The target is a bacterial cupin domain-containing protein. Its binding site spans strands, loops and short helices, and it mixes charged side chains with nonpolar patches and exposed backbone.

Target sequence: MAGIETGGFDAPDESRTPERSKIDIVRMGSTTAARFSFQPGWKWSECIKPVAGTDSCQARHVGVVQSGRLHVTHEDGTEAEVGPGNAYVIEPGHDAWVVGDEDYVAFEFETRSVEDYAKGS

The starting design is a helical minibinder of 91 residues: GVEREARRRHFKVFMLYSKEQLEAIYEVFKRYEGYPNSERDEGISELYRRLNIKNASEEEKARFDYLYVALIYAPIDTLLELLEKALKEKQ

Modelled complex:
């Protein structure tokens, strides 16, 4: 394993385009990073909930906003809006939607590898 | 409800994959068992490569876009149960 691994989101290793979204993946050895782009009108409870099958998003997100704005609500009654340069941790139990007419773009990094899940039972 | 309909759609989509493809999906996602809030992008990226999505037909790419969303957001126990059911149906 090389001591330095890099990649660029303008030439990603893979791209996915679910509804109102683009996800670009950069692989750096066993680590992945994602750039999420959500179009105006994107809302988790409208676009994702029918596929997820849960009342709220149960994923944990750690990232930073490049551009656009996202409004986030949590089942614990808190809410926040994040925009350019904001870092965030969003715990399971949330809903979110793009604010305004600008695409929302953010970067997220996984904090634990798939091999760590397999070992850590 | 939303859970029941999601389960039905997941199963229908899983049945569009070959047995070999479903075995790969199950193998990767079994690793997340016990971790309901796990970060799954690395595992899904492995599947993107193994299922050769980069070179796949537009229909297969659209199917993977659905699969991606299901694999990221649906409960792990639900996914594993449905994958096991789909694999059993393909024997």
């Amino acid at each position: 394993m090389a001591g330095i691994e890099t990649g660029g989101f303008d030439a990603p290793d893979e791209s996915r385009t679910p509804e109102r979204s683009k996800i670009d993946i950069v692989r750096m050895g066993s680590t992945t990073a994602a750039r999420f782009s959500f179009q105006p009108g994107w809302k988790w409870s409208e676009c994702i909930k029918p596929v997820a099958g849960t009342d709220s998003c149960q994923a944990r997100h750690v990232g930073v906003v490049q551009s656009g704005r996202l409004h986030v609500t949590h089942e614990d009654g808190t809410e926040a809006e994040v925009g350019p340069g904001n870092a965030y941790v969003i715990e399971p139990g949330h809903d979110a939607w793009v604010v305004g007419d600008e695409d929302y773009v953010a970067f997220e990094f996984e904090t634990r590898s798939v091999e760590d899940y397999a070992k850590g039972s | 409800g939303v859970e029941r309909e999601a389960r039905r759609r997941h199963f229908k989509v899983f049945m569009l994959y070959s047995k070999e493809q479903l075995e790969a999906i199950y193998e990767v996602f079994k690793r997340y068992e016990g971790y309901p809030n796990s970060e799954r992008d690395e595992g899904i990226s492995e599947l993107y490569r193994r299922l050769n999505i980069k070179n796949a037909s537009e229909e297969e790419k659209a199917r993977f876009d659905y699969l991606y969303v299901a694999l990221i957001y649906a409960p792990i126990d639900t996914l594993l149960e449905l994958l096991e059911k789909a694999l059993k149906e393909k024997q």

All structures and binding effects described here are computed, not measured.

In the starting model, binder helix 4 lays Tyr68, Val69 and Tyr73 against a largely nonpolar surface that includes target Pro18, Ile23, Trp44 and Ile48. Helix 3 brings the acidic Glu39, Asp41 and Glu42 up to target Glu110. On the flanks, helix 1 meets the target's stretch from Lys49 to Gly53, and helix 2 meets target Val114 and Tyr117. Each mutant is made from, and compared with, the best design so far, called the working design. Residues belong to the binder unless marked as the target's.

The mutant p.Ser38Trp/p.Tyr68Met/p.Tyr73Leu is predicted to bind far more weakly. In the working design, Ser38 touches target Tyr117, Tyr68 lies on target Arg16 and Ile23, and Tyr73 covers the patch around target Trp44. The mutant cannot be placed reliably, so lost aromatic packing and crowding at position 38 are only possible causes.

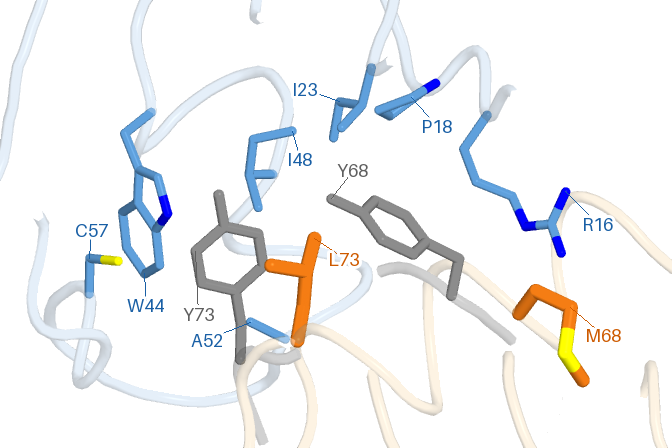
Mutations p.Tyr73Leu/p.Tyr68Met near target Arg16, Ile23, Trp44 and Ile48, with old side chains gray, new ones orange and target residues blue. Only one of the repeated predictions is pictured each time, with dashes for its possible hydrogen bonds; only those that persist from model to model count as bonds in the text.

With p.Arg31Ser/p.Tyr48Arg, the modelled interaction gets much weaker. Arg31 normally reaches target Val114 and Ala118, and Tyr48 rests on target Glu14. Serine probably lacks that reach, and although arginine could in principle pair with the glutamate, no dependable bound arrangement emerges.

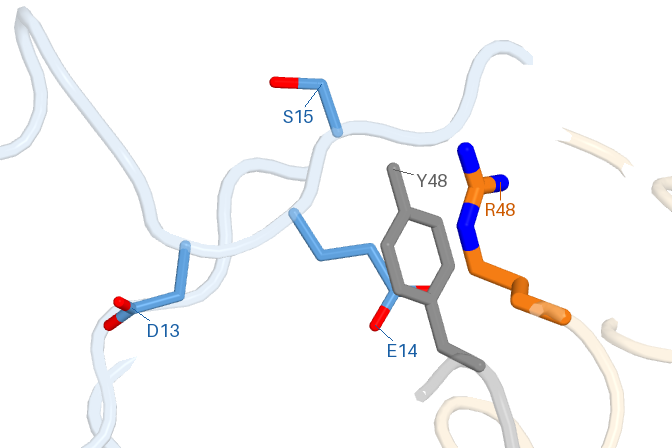
Mutation p.Tyr48Arg beside target Asp13, Glu14 and Ser15.

The pair p.Asp41Asn/p.Asp65Phe is far inferior by the score. Asparagine removes a negative charge near target Glu110, but phenylalanine cannot reproduce the hydrogen bonds from Asp65 to target Thr17. That loss may outweigh any relief of repulsion, though the mutant's position on the target is too uncertain to tell.

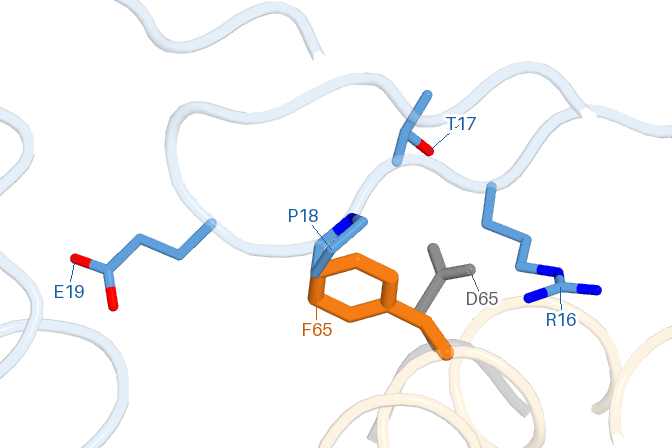
Mutation p.Asp65Phe, overlaid on the working design's pose, near target Arg16, Thr17 and Pro18.

For p.Val2Ala/p.Asn37Arg, the prediction is weaker binding. Val2 sits against target Lys49 and Gly53, whereas the smaller alanine only grazes the glycine. Position 37 moves from target Pro92 to target Gln58. Helix 3 gains contacts with target Arg16 and Arg27, which apparently do not repay losses such as Glu39's hydrogen bond to the backbone of target Thr111.

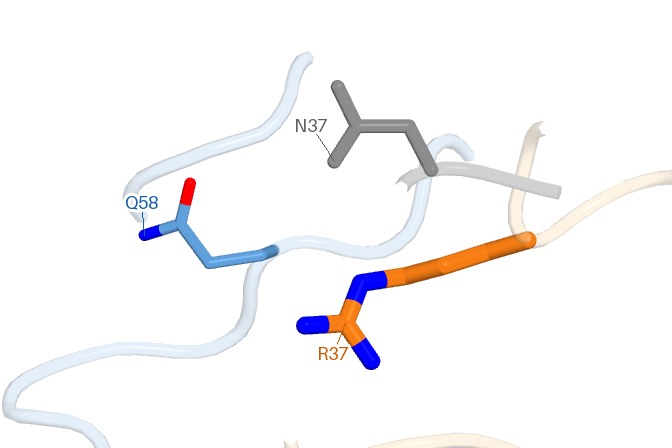
Mutation p.Asn37Arg at target Gln58, with the earlier binder overlaid on the new pose.

The modelled interaction gets weaker with p.Arg31Val/p.Tyr66Trp/p.Tyr73Met. Val31 gives up the arginine's contacts with target Val114 and Ala118, and Trp66, despite its size, meets only target Val51, as the tyrosine does. Met73 keeps most of the nonpolar patch but misses target Ala59. Thinner packing at positions 31 and 73 is a plausible cause.

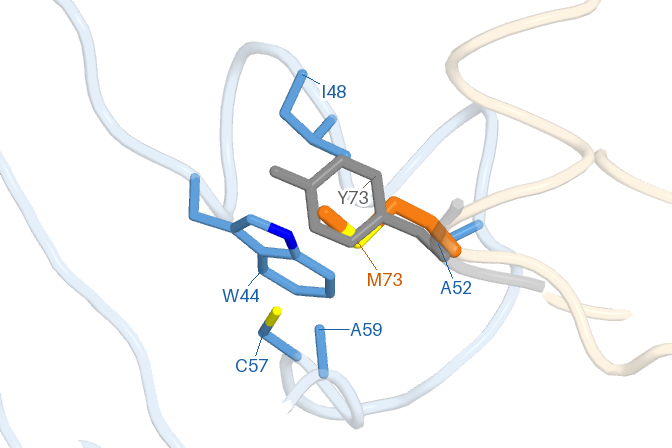
Mutation p.Tyr73Met among target Trp44, Ile48, Ala52, Cys57 and Ala59.

The mutant p.Tyr35Phe/p.Tyr68Trp is predicted to bind much more weakly. Phe35 stays on target Tyr117 but, lacking a hydroxyl, loses the hydrogen bond to the backbone of target Gly120. Trp68 keeps the old contacts and adds target Pro18, while Glu39 loses its bonds to target Thr111. A local gain in packing need not improve the whole interface.

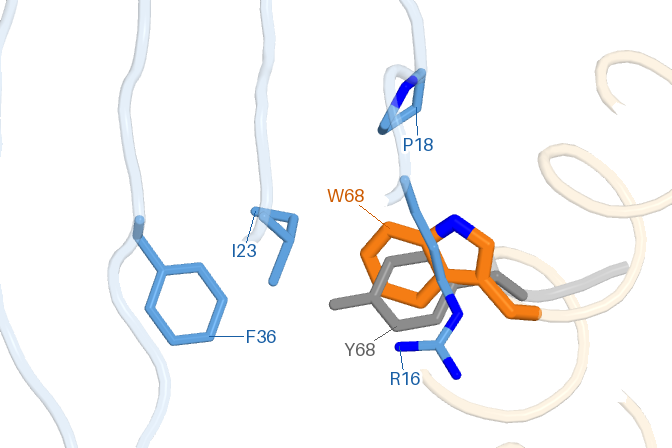
Mutation p.Tyr68Trp near target Arg16, Pro18, Ile23 and Phe36.

By the score, p.Glu39Leu/p.Ile44Met is inferior. Glu39 hydrogen-bonds to target Thr111 and Arg112, which a leucine side chain cannot do. Leu39 instead settles against target Ala34 and Phe36, and the binder shifts. Met44 loses the isoleucine's faint contact with target Arg16. Asp41 gains a salt bridge to target Arg27, but Tyr32 and Tyr35 lose packing, so the new position seems a poor trade.

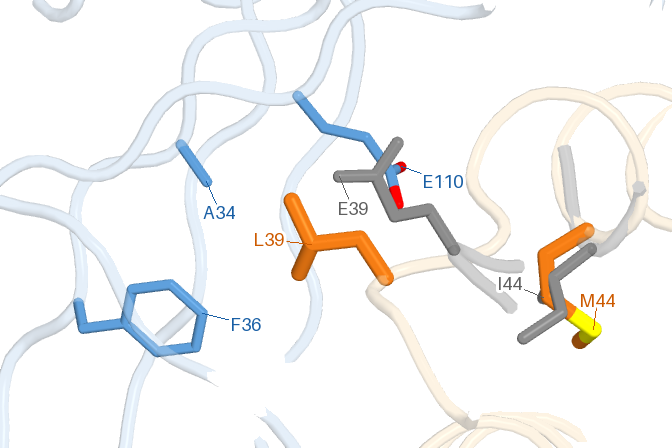
Mutations p.Glu39Leu/p.Ile44Met with target Ala34, Phe36 and Glu110, the earlier binder overlaid on the new pose.

With p.Glu3Ala/p.Asn37Ser, the modelled interaction becomes far weaker. Position 3 only brushes target Gly53 either way. Ser37 trades packing against target Pro92 for marginal contact with target Gln58 and Ala59. The larger cost may lie elsewhere, since Tyr32, Tyr35 and Glu39 all lose packing.

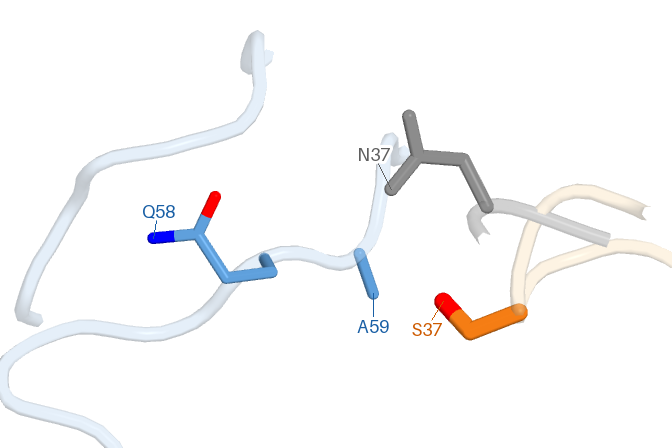
Mutation p.Asn37Ser near target Gln58 and Ala59, with the earlier binder overlaid on the new pose.

The combination p.Ala6Thr/p.Tyr32Met/p.Glu42Ser is predicted to bind more weakly. Thr6 adds a hydrogen bond to the backbone of target Pro50, but Met32 lets go of target Val114 and Tyr117. Ser42 removes a charge beside target Glu110 while surrendering contacts with target Ser113 and Val114. The losses around this valine may outweigh the gains.

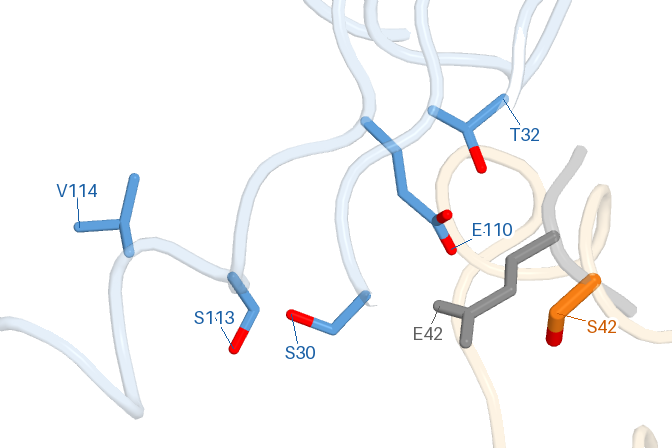
Mutation p.Glu42Ser near target Glu110, Ser113 and Val114.

The mutant p.Glu3Ser/p.Tyr35His/p.Ile44Trp is greatly inferior by the score. Glu3 and Ile44 hardly engage the target, whereas Tyr35 contacts target Tyr117 and Gly120. Histidine may be too short for that role, or tryptophan too bulky near target Arg16, but there is no trustworthy complex to inspect.

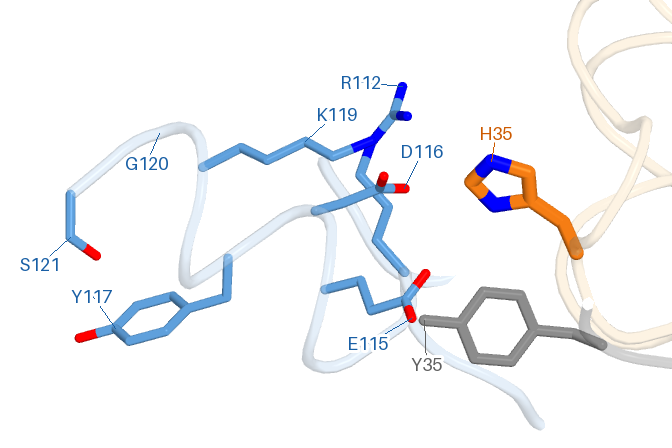
Mutation p.Tyr35His near target Tyr117 and Gly120.

Much weaker binding is predicted for p.Arg40Pro/p.Tyr68Arg/p.Ala74Arg. Arg40 bonds to target Glu110 through its backbone, and proline has no amide hydrogen to donate. Arg68 would put positive charge beside target Arg16, and Arg74 a long chain where alanine fits against target Ala52. With no settled pose, each remains a suspect.

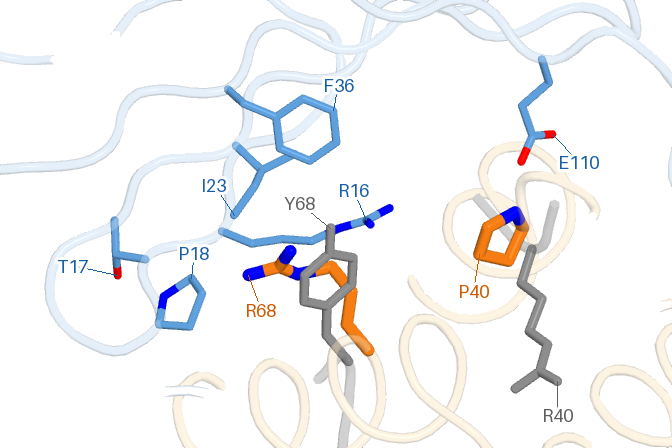
Mutations p.Tyr68Arg/p.Arg40Pro, overlaid on the working design's pose, near target Arg16, Ile23 and Glu110.

The modelled interaction gets far weaker with p.Glu3Leu/p.Tyr66Phe/p.Ala70Lys. Glu3 is peripheral, while Tyr66 leans on target Val51 and Ala70 just reaches it. A long, charged lysine may fit poorly beside that nonpolar residue, although the mutant's placement is unresolved.

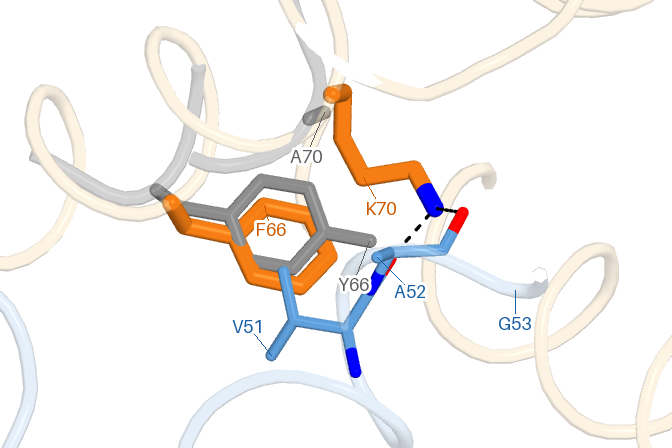
Mutations p.Ala70Lys/p.Tyr66Phe beside target Val51, Ala52 and Gly53.

The mutant p.Ser38Glu/p.Glu42Pro is predicted to bind far more tightly and becomes the working design. Position 38 leaves target Tyr117 to lie against target Arg60 and hydrogen-bond to its backbone. Pro42 has no stable contact in this model, but it removes the acid next to target Glu110 and may reshape helix 3. Asn37 gains packing with target Gln58 and Ala59, and Ile44 with target Arg16, although Arg9, Tyr32 and Glu39 lose contacts. Neither mutation can be credited alone, and since the Ser42 mutant also lacks the acid, removing it is no guarantee of improvement.

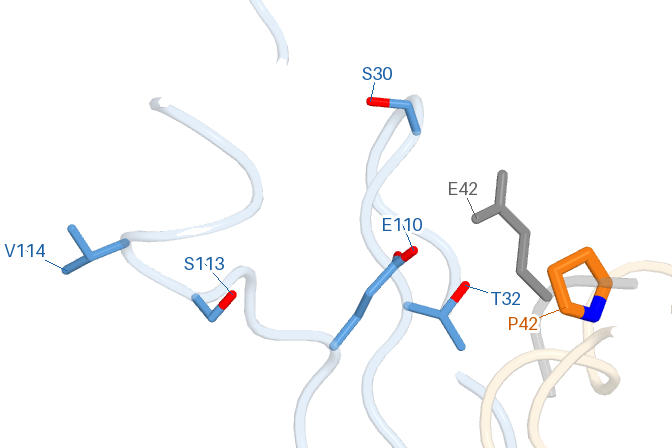
Mutation p.Glu42Pro near target Glu110, Ser113 and Val114.

Against this new working design, p.Asp65Ser/p.Ala70Ile is far inferior by the score. Asp65 fits along target Arg16, Thr17 and Pro18, bonding to the threonine's backbone and side chain. Serine retains only the backbone bond. Ile70 skims target Val51 much as alanine does, which makes position 65 the likelier cause.

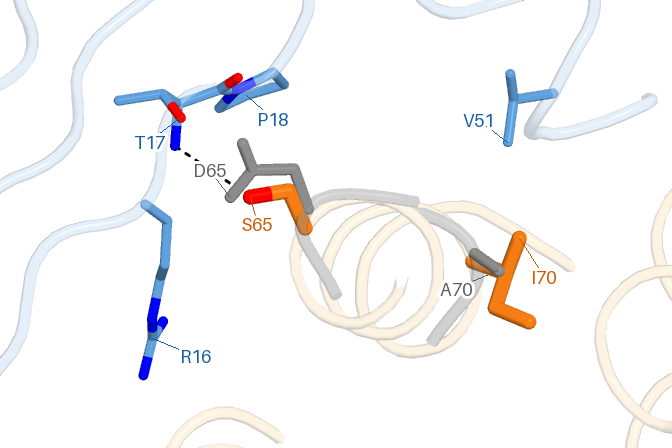
Mutations p.Asp65Ser/p.Ala70Ile with target Arg16, Thr17, Pro18 and Val51.

With p.Tyr32Phe/p.Ser45Gln, the modelled interaction gets stronger, and both mutations are carried forward. Tyr32 has no lasting contact in the working design, whereas the less polar Phe32 nestles against target Val114 and Tyr117. Ser45 hydrogen-bonds to target Glu14 and Arg16, while the longer glutamine lies along that glutamate and bonds to target Thr32. Glu46 also gains contact with target Val114. Better packing and longer polar reach may both contribute.

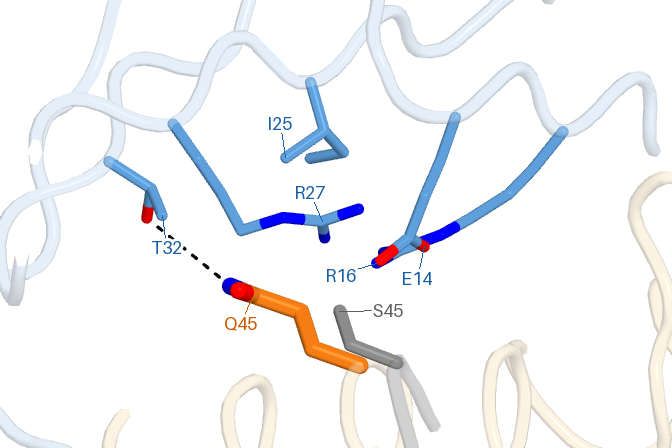
Mutation p.Ser45Gln among target Glu14, Arg16, Arg27 and Thr32.

The pair p.Ala6Gln/p.Pro42Ile is predicted to bind much more weakly. In the current working design, Pro42 has come to rest against target Glu110, Ser113 and Val114, and Ala6 lies close to target Pro50 and Val51. Isoleucine may lose a backbone shape that proline sets, or glutamine may crowd helix 1. No reliable pose is available to decide.

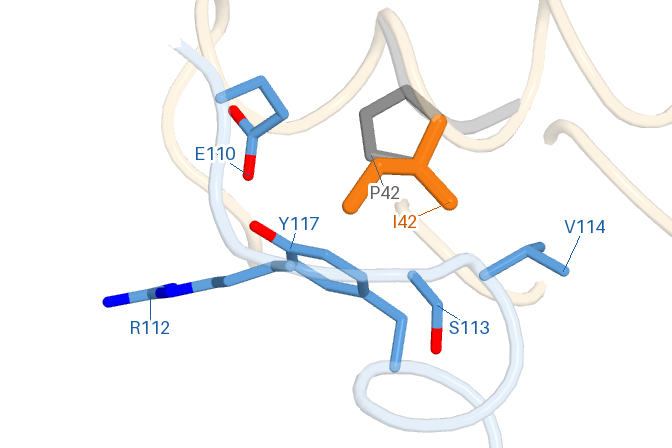
Mutation p.Pro42Ile, overlaid on the working design's pose, near target Glu110, Ser113 and Val114.

For p.Gln45Thr/p.Tyr48Lys, the modelled interaction gets far weaker. Thr45 bonds to target Glu14 and Arg27 in place of target Thr32. Lys48 keeps the tyrosine's contact with target Glu14 and adds a salt bridge, and Asp41 pairs with target Arg27. However, Phe32 leaves target Val114, and Glu39 loses its salt bridge to target Arg112. The new charge pairs apparently cannot compensate.

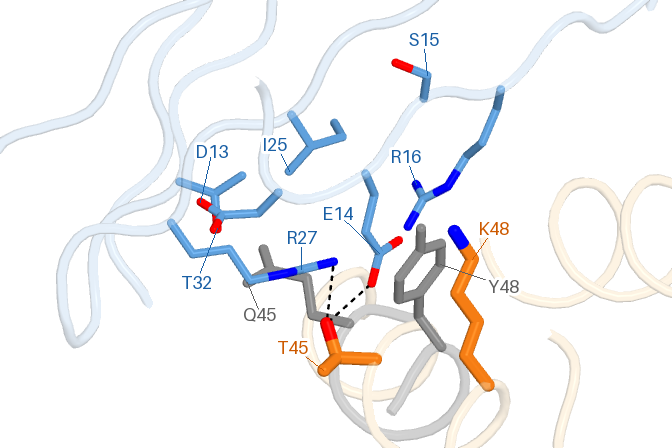
Mutations p.Gln45Thr/p.Tyr48Lys near target Glu14, Arg27 and Thr32.

The mutant p.Arg4Glu/p.His10Asn/p.Gln21Lys is superior by the score, and all three mutations join the working design. Asn10 preserves the histidine's hydrogen bond to the backbone of target Val51, without its packing. Positions 4 and 21 make no consistent contact before or after. The contacts do not explain this gain.

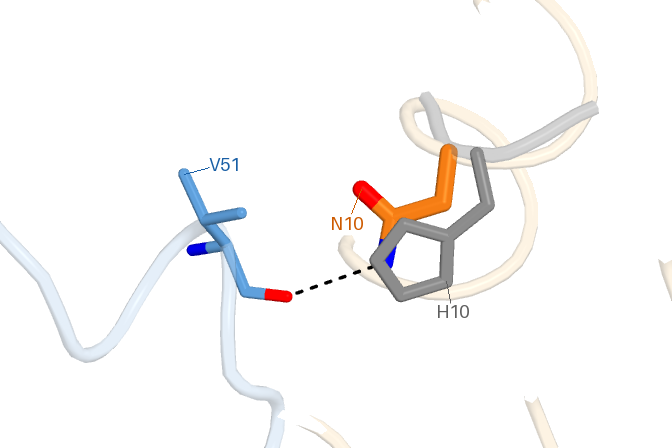
Mutation p.His10Asn beside target Val51.

Weaker binding is predicted for p.Arg31Leu/p.Phe32Met/p.Val69Ile. Arg31 bonds to the backbone of target Val114 and lies against that residue and target Tyr117, whereas leucine reaches only target Ala118. Met32 keeps target Tyr117 but loses the valine. Ile69 has the same partners as Val69, so the cost probably arises in helix 2.

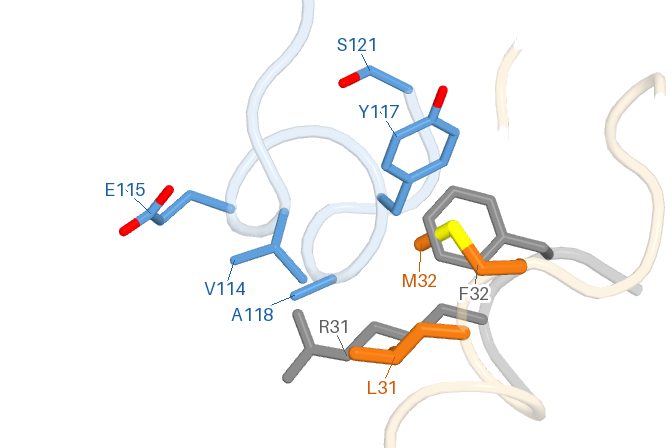
Mutations p.Arg31Leu/p.Phe32Met near target Val114, Tyr117 and Ala118.

The best design overall carries p.Arg4Glu/p.His10Asn/p.Gln21Lys/p.Tyr32Phe/p.Ser38Glu/p.Glu42Pro/p.Ser45Gln. It is predicted to bind far more tightly than the starting design, and its interface is modelled with confidence.

Final sequence: GVEEEARRRNFKVFMLYSKEKLEAIYEVFKRFEGYPNEERDPGIQELYRRLNIKNASEEEKARFDYLYVALIYAPIDTLLELLEKALKEKQ

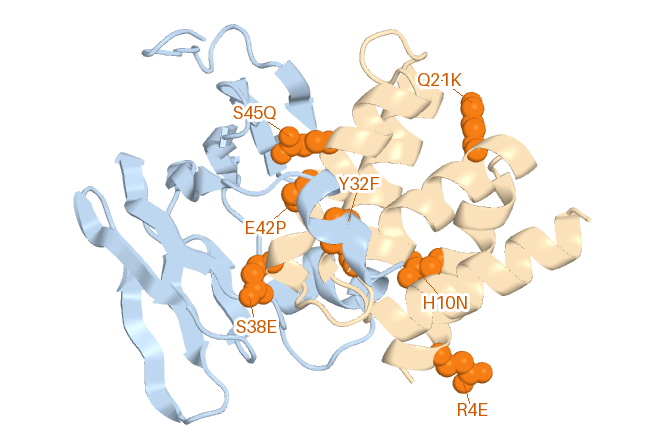
The final complex, with the target pale blue, the binder pale orange and the side chains that differ from the start as orange spheres.

Every mutant combines mutations, so the preferences of single positions are inferences. On helix 4, the predictions favor keeping Tyr68, Val69 and Tyr73 over the nonpolar surface of target Pro18, Ile23, Trp44 and Ile48, with Asp65 as a hydrogen-bonding partner for target Thr17. Around target Val114 and Tyr117, they favor the long, hydrogen-bonding Arg31 and the aromatic Phe32 and Tyr35. On helix 1, Asn10 suffices to bond to the backbone of target Val51.

On helix 3, the predictions favor carefully placed polar groups: Asn37 against target Gln58 and Ala59, Glu38 at target Arg60, Glu39 paired with target Arg112, Asp41 paired with target Arg16, and Gln45 reaching target Arg27 and Thr32. Beside target Glu110, they favor the compact, uncharged Pro42, in combination with Glu38. They disfavor combinations that replace interface aromatics with flexible or charged chains, strip the carboxylate from position 39 or 65, or put bulky residues at the small positions 6, 70 and 74.